The target is the human protein tyrosine phosphatase PTPN20: IMQEFMALELKNLPGEFNSGNQPSNREKNRYRDILPYDSTRVPLGKSKDYINASYIRIVNCGEEYFYIATQGPLLSTIDDFWQMVLENNSNVIAMITREIEGGIIKCYHYWPISLKKPLELKHFRVFLENYQILQYFIIRMFQVVEKSTGTSHSVKQLQFTKWPDHGTPASADSFIKYIRYARKSHLTGPMVVHCSAGIGRTGVFLCVDVVFCAIVKNCSFNIMDIVAQMREQRSGMVQTKEQYHFCYDIVLEV

The starting binder is a nanobody, numbered sequentially along its chain: EVQLVESGGGVVQPGGSLRLSCAASGFTVSSYELYWYRQAAGIERELIASITSGGSTNYVDSVKGRFTISRDNSENTMYLQMNSLRAEDTGLYYCVKGYRSYYDSRYYLDYWGQGTLVTVSS

Structure prediction before any mutation:
């Protein structure tokens, strides 16, 4: 496991970060050293405007699993985030962070607070229709309405609330249930997955989701190959050796 | 483009008070860690106060209890309230925007203001 992680870390991946490094886009990044590759970044609208987000396509046993890996939205990028979700027809958002951890905002509160008052954005109105608070994650059901057309989308957000500030969860059980629920909830578009930076916890989620799907289909899988595919499309996916080991730990418990 | 413009410096007697302002443009003050640095003549710039994106504050021991860092998100402005001023507080005060590196968890200093001069003299 450690040798696999070291091999992934040493691999020289070609790719450029020119869009994220443009002066006009620098303040759209939560972390200045976490950027999407130009080739896989998610464009916004016809102008192909910038958001810190990457398309991720993982192939295993002839099946393709499609995701958007993204940072936790900033106050200034909340509109962009919802535009991305709508334009890609995504119906699931997996949020693997609390809003504030250790006194640091990890992700802005990008959704409506109450059932009564929608979130008013420049181009969209987001309604909270229902929510359910479980021991380890929160389910929120949204209707997102584009103001200019009246077009609406149903979006389910699943916020995992039990990831520790440092390291990985001591018990995999709650995270397993969360991933299975997210997969079961998926209907359209790429699953949008984020934590704070969109590479660590997000990478673990994607890896384990693919493995679970492979197990259900009685197919082989290779965690190193899955992580290698992700890293070609967003730099640094599965950030630490502890997170990489956790991917194996989760799989062994299933 | 990012700009930070300090104001509120001046001459004050020992024991007096001043409030410094830092007007920000090109970014949202609530999204980043912000700092006040000061520089006395012939000395390196020193960090004196910080405020995180989540609102947590930290101070160097020499100013604890006397200085208060704050921000007004609606005005996109950071403040430094300085009370019980001493002669050693004399210097050029800078407003600084940081960013967090993901990989090393350190804050790096991104943009600096031009500074506002505070002189404490009798």
């Amino acid at each position: 496991i450690m040798q696999e992680f070291m091999a992934l870390e040493l691999k020289n991946l070609p790719g450029e970060f020119n869009s994220g490094n443009q002066p006009s886009n620098r303040e759209k990044n939560r972390y200045r050293d976490i950027l999407p590759y130009d080739s896989t970044r998610v464009p916004l609208g016809k102008s192909k405007d910038y958001i810190n987000a990457s398309y991720i396509r993982i192939v295993n046993c002839g099946e393709e699993y499609f995701y958007i890996a993204t940072q936790g939205p900033l106050l200034s990028t909340i509109d962009d985030f919802w535009q991305m979700v709508l334009e890609n027809n995504s119906n699931v958002i997996a949020m693997i962070t609390r809003e504030i951890e250790g006194g640091i905002i990890k992700c802005y509160h990008y959704w409506p607070i109450s059932l009564k008052k929608p979130l008013e954005l420049k181009h969209f109105r987001v309604f909270l229709e229902n929510y359910q608070i479980l021991q380890y994650f929160i389910i929120r059901m949204f209707q997102v309405v584009e103001k200019s057309t009246g077009t609406s989308h149903s979006v389910k957000q699943l916020q995992f609330t039990k990831w520790p500030d440092h390291g990985t969860p001591a018990s995999a059980d709650s995270f397993i249930k969360y991933i299975r629920y997210a997969r079961k909830s998926h209907l359209t578009g790429p699953m949008v997955v984020h934590c704070s930076a969109g590479i660590g916890r997000t990478g673990v989620f994607l890896c384990v989701d693919v493995v679970f799907c492979a197990i259900v289909k009685n197919c082989s899988f290779n965690i190193m190959d899955i992580v290698a595919q992700m890293r070609e499309q967003r730099s640094g996916m599965v950030q630490t050796k502890e997170q990489y080991h956790f991917c194996y730990d989760i799989v062994l418990e299933v | 483009e990012v700009q930070l413009v300090e104001s509120g410096g001046g001459v004050v007697q020992p024991g007096g008070s001043l409030r410094l302002s830092c007007a920000a443009s090109g970014f949202t003050v609530s999204s980043y860690e912000l700092y006040w640095y000061r520089q006395a003549a012939g000395i390196e710039r020193e960090l004196i106060a910080s405020i995180t994106s989540g609102g947590s504050t930290n101070y160097v021991d020499s100013v604890k209890g006397r200085f208060t860092i704050s921000r007004d998100n609606s005005e996109n402005t950071m403040y430094l309230q300085m009370n019980s001023l001493r002669a050693e507080d004399t210097g050029l005060y800078y407003c600084v925007k940081g960013y967090r590196s993901y990989y090393d968890s350190r804050y790096y200093l991104d943009y600096w203001g031009q500074g506002t001069l505070v002189t404490v003299s009798s």

The site is mostly loops. The target offers charged side chains (R26, E27, R30, R32, D33), hydrophobic ones (I34, L74, L75, I105, I199) and polar ones (Y31, S76, Q239). All structures and binding outcomes here are computed, so experiments might show something different.

## Mutant 1: Y102V

The predicted verdict on Y102V, in CDR3, is detrimental. A large aromatic side chain gives way to a small branched one, but neither design has a reliable pose, so contacts cannot explain the loss. The starting design remains the template, the best so far and the basis for the next change.

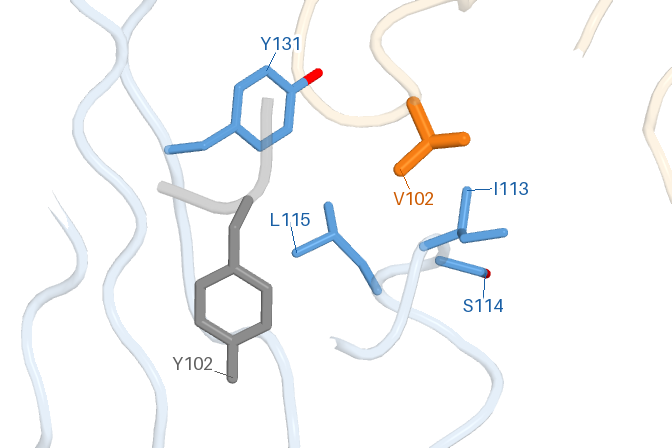
Y102V near target I113, L115 and Y131, with the old binder laid onto the new pose (old side chain gray, new orange, target residues blue). Dashes in these pictures mark polar contacts in a single prediction; only those that persist from model to model count as bonds in the text.

## Mutant 2: S30D

The modelled interaction is essentially unaffected by S30D. This adds a negative charge to CDR1, but the binder's placement stays uncertain, and the change is dropped.

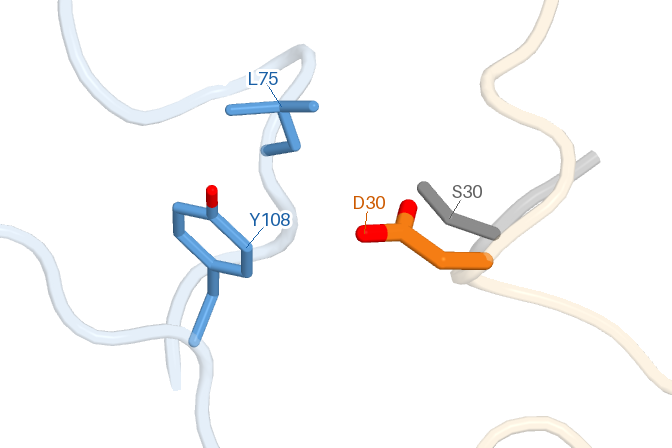
S30D with target L75 and Y108.

## Mutant 3: S105E/R106T/Y108H

After S105E/R106T/Y108H, predicted binding deteriorates. CDR3 becomes more negative and trades a tyrosine for a smaller ring. With three changes and no dependable pose, we cannot assign the blame. The template stands.

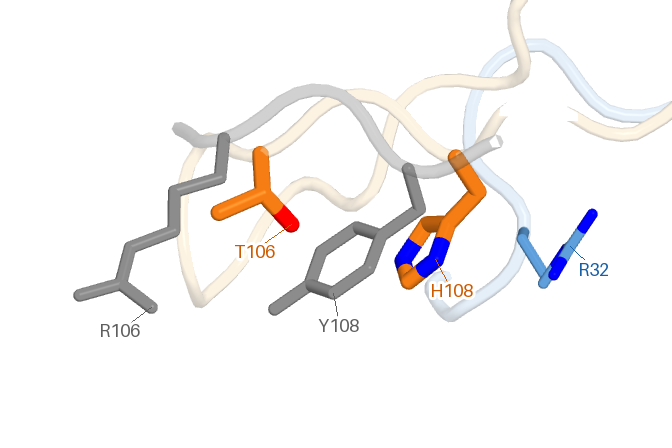
Y108H and R106T with target R32.

## Mutant 4: Y99Q

With Y99Q, the computed interface is more stable, and a credible pose emerges. The CDR3 glutamine hydrogen-bonds to the backbone of target N29 and rests against target R32. Its amide may help seat the loop, though we have no trustworthy tyrosine contacts to compare. This mutant becomes the template.

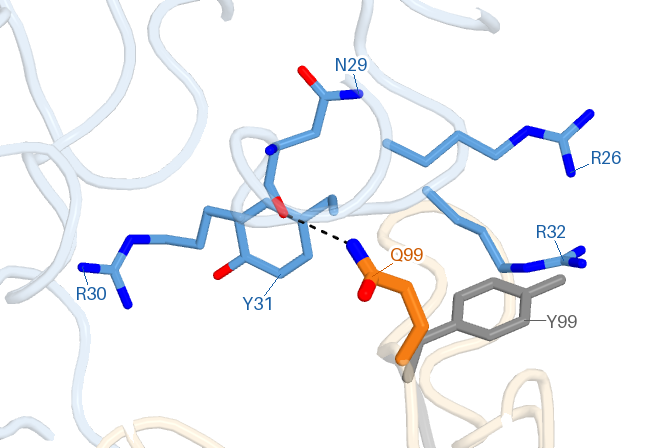
Y99Q with target R26, N29 and R32.

## Mutant 5: S30L/S31E/S56Y/Q99Y

S30L/S31E/S56Y/Q99Y is predicted to be about as tight as the template. Binder S30 only grazes target I105, whereas leucine lies against target I105 and Y108. Positions 31 and 56 acquire partners: E31 meets target L74 and L75 and hydrogen-bonds to L75 and S76, while Y56 touches target G103.

The restored Y99 trades the backbone bond to target N29 for one to R26, and contacts target R26, Y31 and R32. Binder F27 and Y32 reach target E27, but binder S101 and Y108 leave target R32. Gains and losses may cancel, and we keep the template.

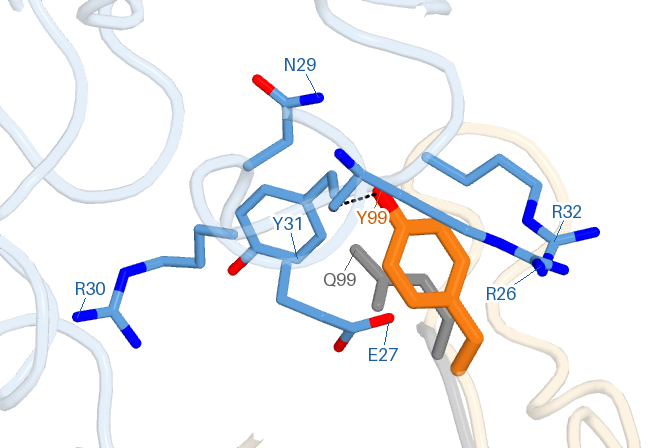
Q99Y with target R26, N29, Y31 and R32.

## Mutant 6: S53D

For S53D, the computed verdict is probably detrimental. The CDR2 serine has no consistent partner, and with aspartate the pose becomes uncertain, leaving the cause unclear. The template is unchanged.

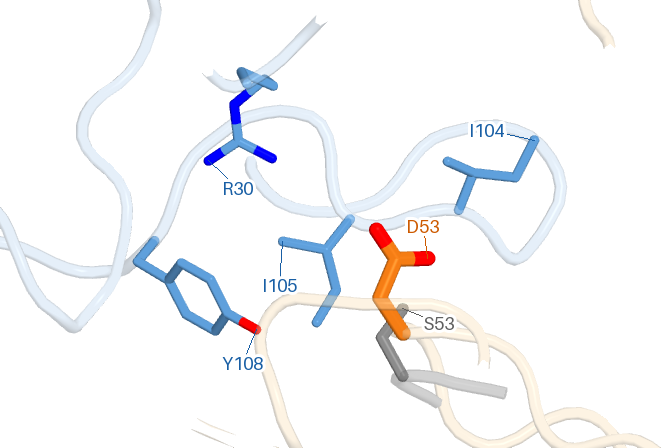
S53D with target R30, I104, I105 and Y108.

## Mutant 7: S30L/S31E/S53D/Q99Y

The predicted interaction benefits from S30L/S31E/S53D/Q99Y. Unlike the serine it replaces, binder E31 nestles against target L74, L75 and S76, hydrogen-bonding to the L75 and S76 backbone and the S76 side chain. A carboxylate suits such amide and hydroxyl donors. Binder L30 and D53 only brush target L75 and I105, respectively, and Y99 stays against target R32 without the bond to N29.

Elsewhere, target E27 gains a hydrogen bond from binder Y32 and a salt bridge with binder K97, although K97 also nears the like-charged target R32. Mutant 5 has similar E31 bonds without a gain, and S53D alone probably hurts, so the benefit seems to depend on the combination. All four changes enter the template.

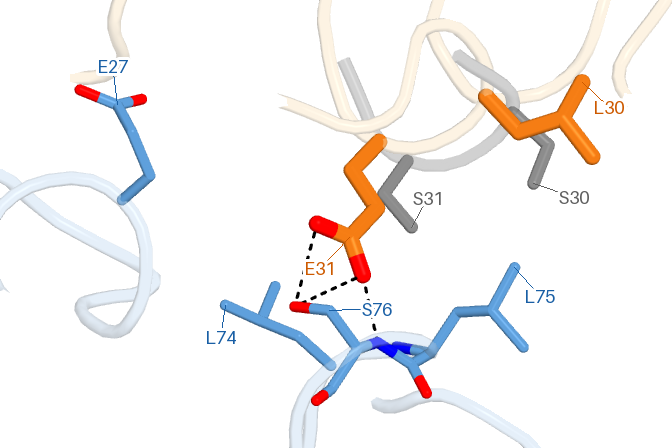
S31E and S30L with target E27, L74, L75 and S76.

## Mutant 8: D53E/Y111H

Modelled binding weakens after D53E/Y111H. The longer E53 presses on target I105, which aspartate only skims, and CDR3 position 111 shifts its faint contact from target R26 to R32. Binder V2 loses its contact with target E27, binder Y32 loses its bond to that residue's backbone, and binder R100 approaches the positive target K106. These shifts, or a charge against hydrophobic I105, may be costly, but neither change is tested alone. Both are discarded.

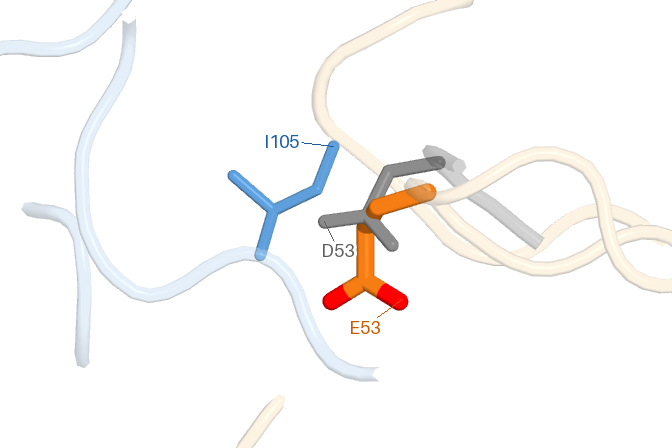
D53E with target I105.

## Mutant 9: Y107W

The interface after Y107W is predicted to be far more stable. Yet neither ring at this CDR3 position holds a lasting contact with the target. Elsewhere, binder F27 and K97 settle against target E27, while binder Y32 loses a hydrogen bond to it. The bulkier tryptophan may support the loop's binding conformation, but the contacts do not explain so large a gain. This is our new template.

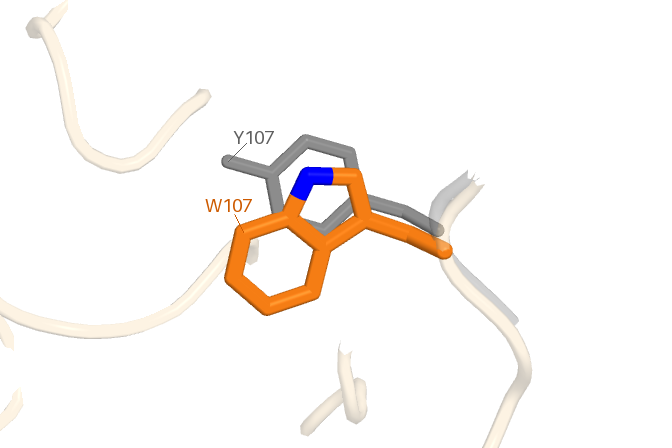
Y107W, with no target residue near enough to draw.

## Mutant 10: S101V

S101V is expected to be indistinguishable from the template. Valine replaces serine's hydrogen bond to target D33 with simple packing, and binder Y103 loses its packing there. The bond therefore appears dispensable, though the template retains serine.

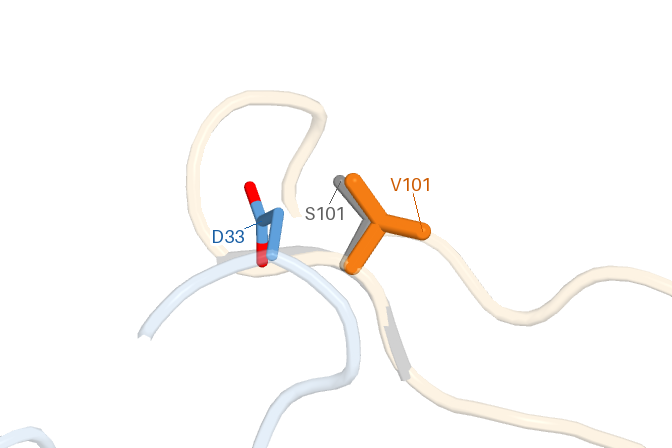
S101V with target D33.

## Mutant 11: G54S/S101T

The prediction finds G54S/S101T inconsequential. Where glycine hardly reaches target I105, binder S54 contacts it and bonds to the backbone of target G103. T101 touches target D33 without serine's hydrogen bond, and binder Y103 shifts its packing from target D33 to I199. Neither change is kept.

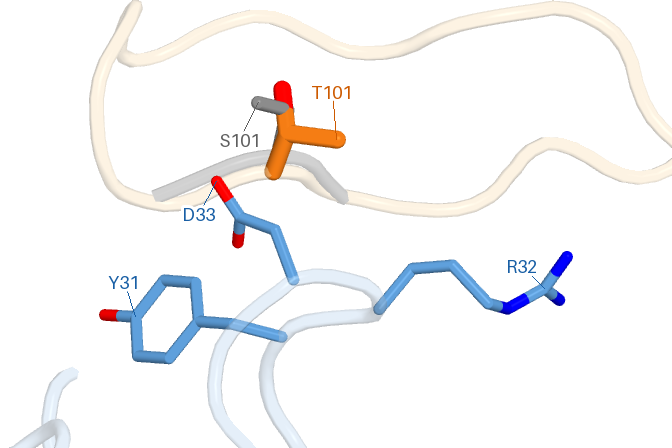
S101T with target Y31, R32 and D33.

## Mutant 12: T28I/G54R/S101T

The computed interaction is little affected by T28I/G54R/S101T. Two marginal contacts become fuller: I28 sits against target L75 and S76, and R54 against target I100 and I105, with a bond to the G103 backbone. T101 behaves as before. However, binder F27 and D53 lose their packing with target E27 and I105, perhaps offsetting the gains. The template holds.

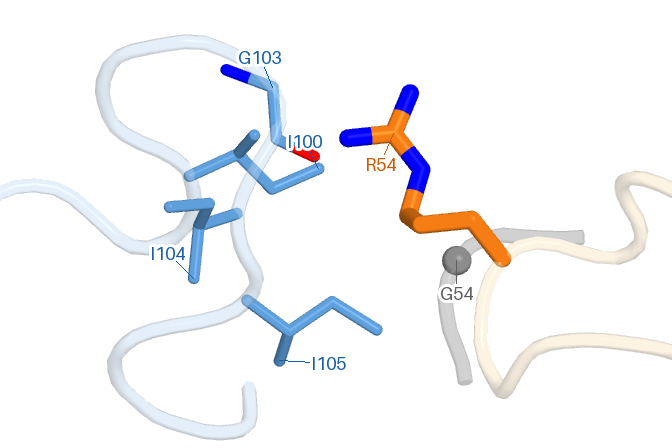
G54R with target I100, G103, I104 and I105.

## Mutant 13: S101T/S105E/R106K

Predicted binding remains comparable after S101T/S105E/R106K. Threonine again exchanges the bond to target D33 for packing. Binder positions 105 and 106 have no persistent target partner before or after, which may explain their tolerance here. Nothing is carried forward.

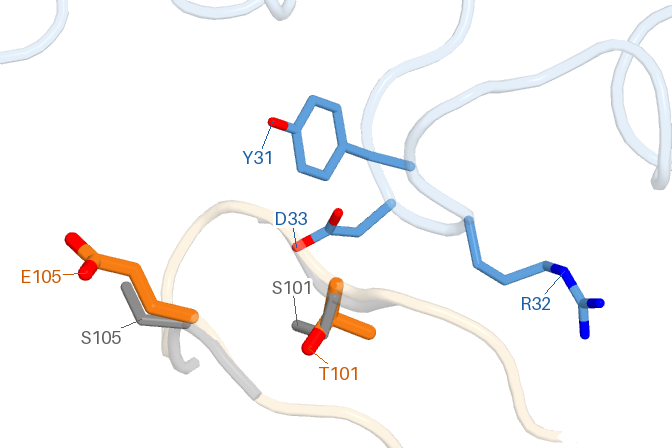
S101T and S105E with target Y31, R32 and D33.

## Mutant 14: S101T

With S101T alone, the modelled interface is about as stable as before. Packing again replaces the bond to target D33. Binder E1 picks up target P23 and S24, while binder D53 and Y103 lose packing with target I105 and D33. Like valine, threonine seems tolerated without helping, so serine stays.

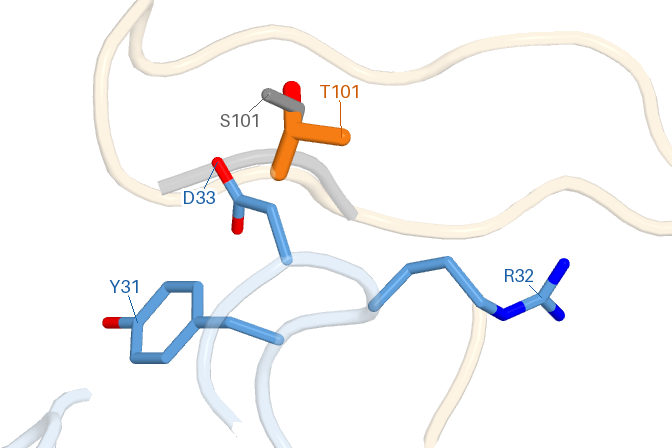
S101T alone, with target Y31, R32 and D33.

## What the target favors

The best design is mutant 9, predicted to bind far better than the start, from which it differs by S30L/S31E/S53D/Y107W: EVQLVESGGGVVQPGGSLRLSCAASGFTVLEYELYWYRQAAGIERELIASITDGGSTNYVDSVKGRFTISRDNSENTMYLQMNSLRAEDTGLYYCVKGYRSYYDSRWYLDYWGQGTLVTVSS

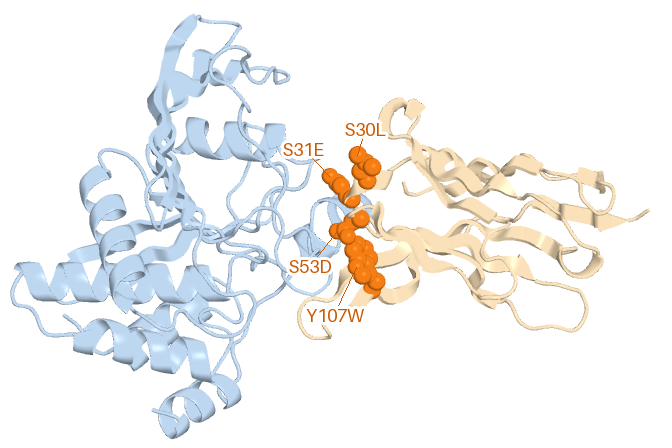
The final complex, with the target pale blue, the binder pale orange and the changed side chains as orange spheres.

Much of the modelled interface rests on original CDR3 residues. Binder Y99 lies against target R32, which also forms a backbone hydrogen bond with binder R100 and a salt bridge with binder D110. Binder residues 101 to 103 hydrogen-bond to target D33. Binder Y102 fits among target Y31, I34, A197 and I199 and bonds to Q239, which may explain why valine serves poorly.

The predictions thus favor tyrosine at binder position 102 and tryptophan at 107, the latter apparently acting indirectly. Target E27 is met by a positive side chain at binder position 97 and aromatics at 27 and 32. The target's L74–S76 loop takes a hydrogen-bond acceptor, binder E31, favored in company with L30, D53 and Y99. Binder position 101 accepts serine, threonine or valine, and added contacts at 28 and 54 bring no net gain in the combinations tried. The predictions argue against Y102V, D53E/Y111H, S105E/R106T/Y108H and, probably, S53D without its accompanying changes.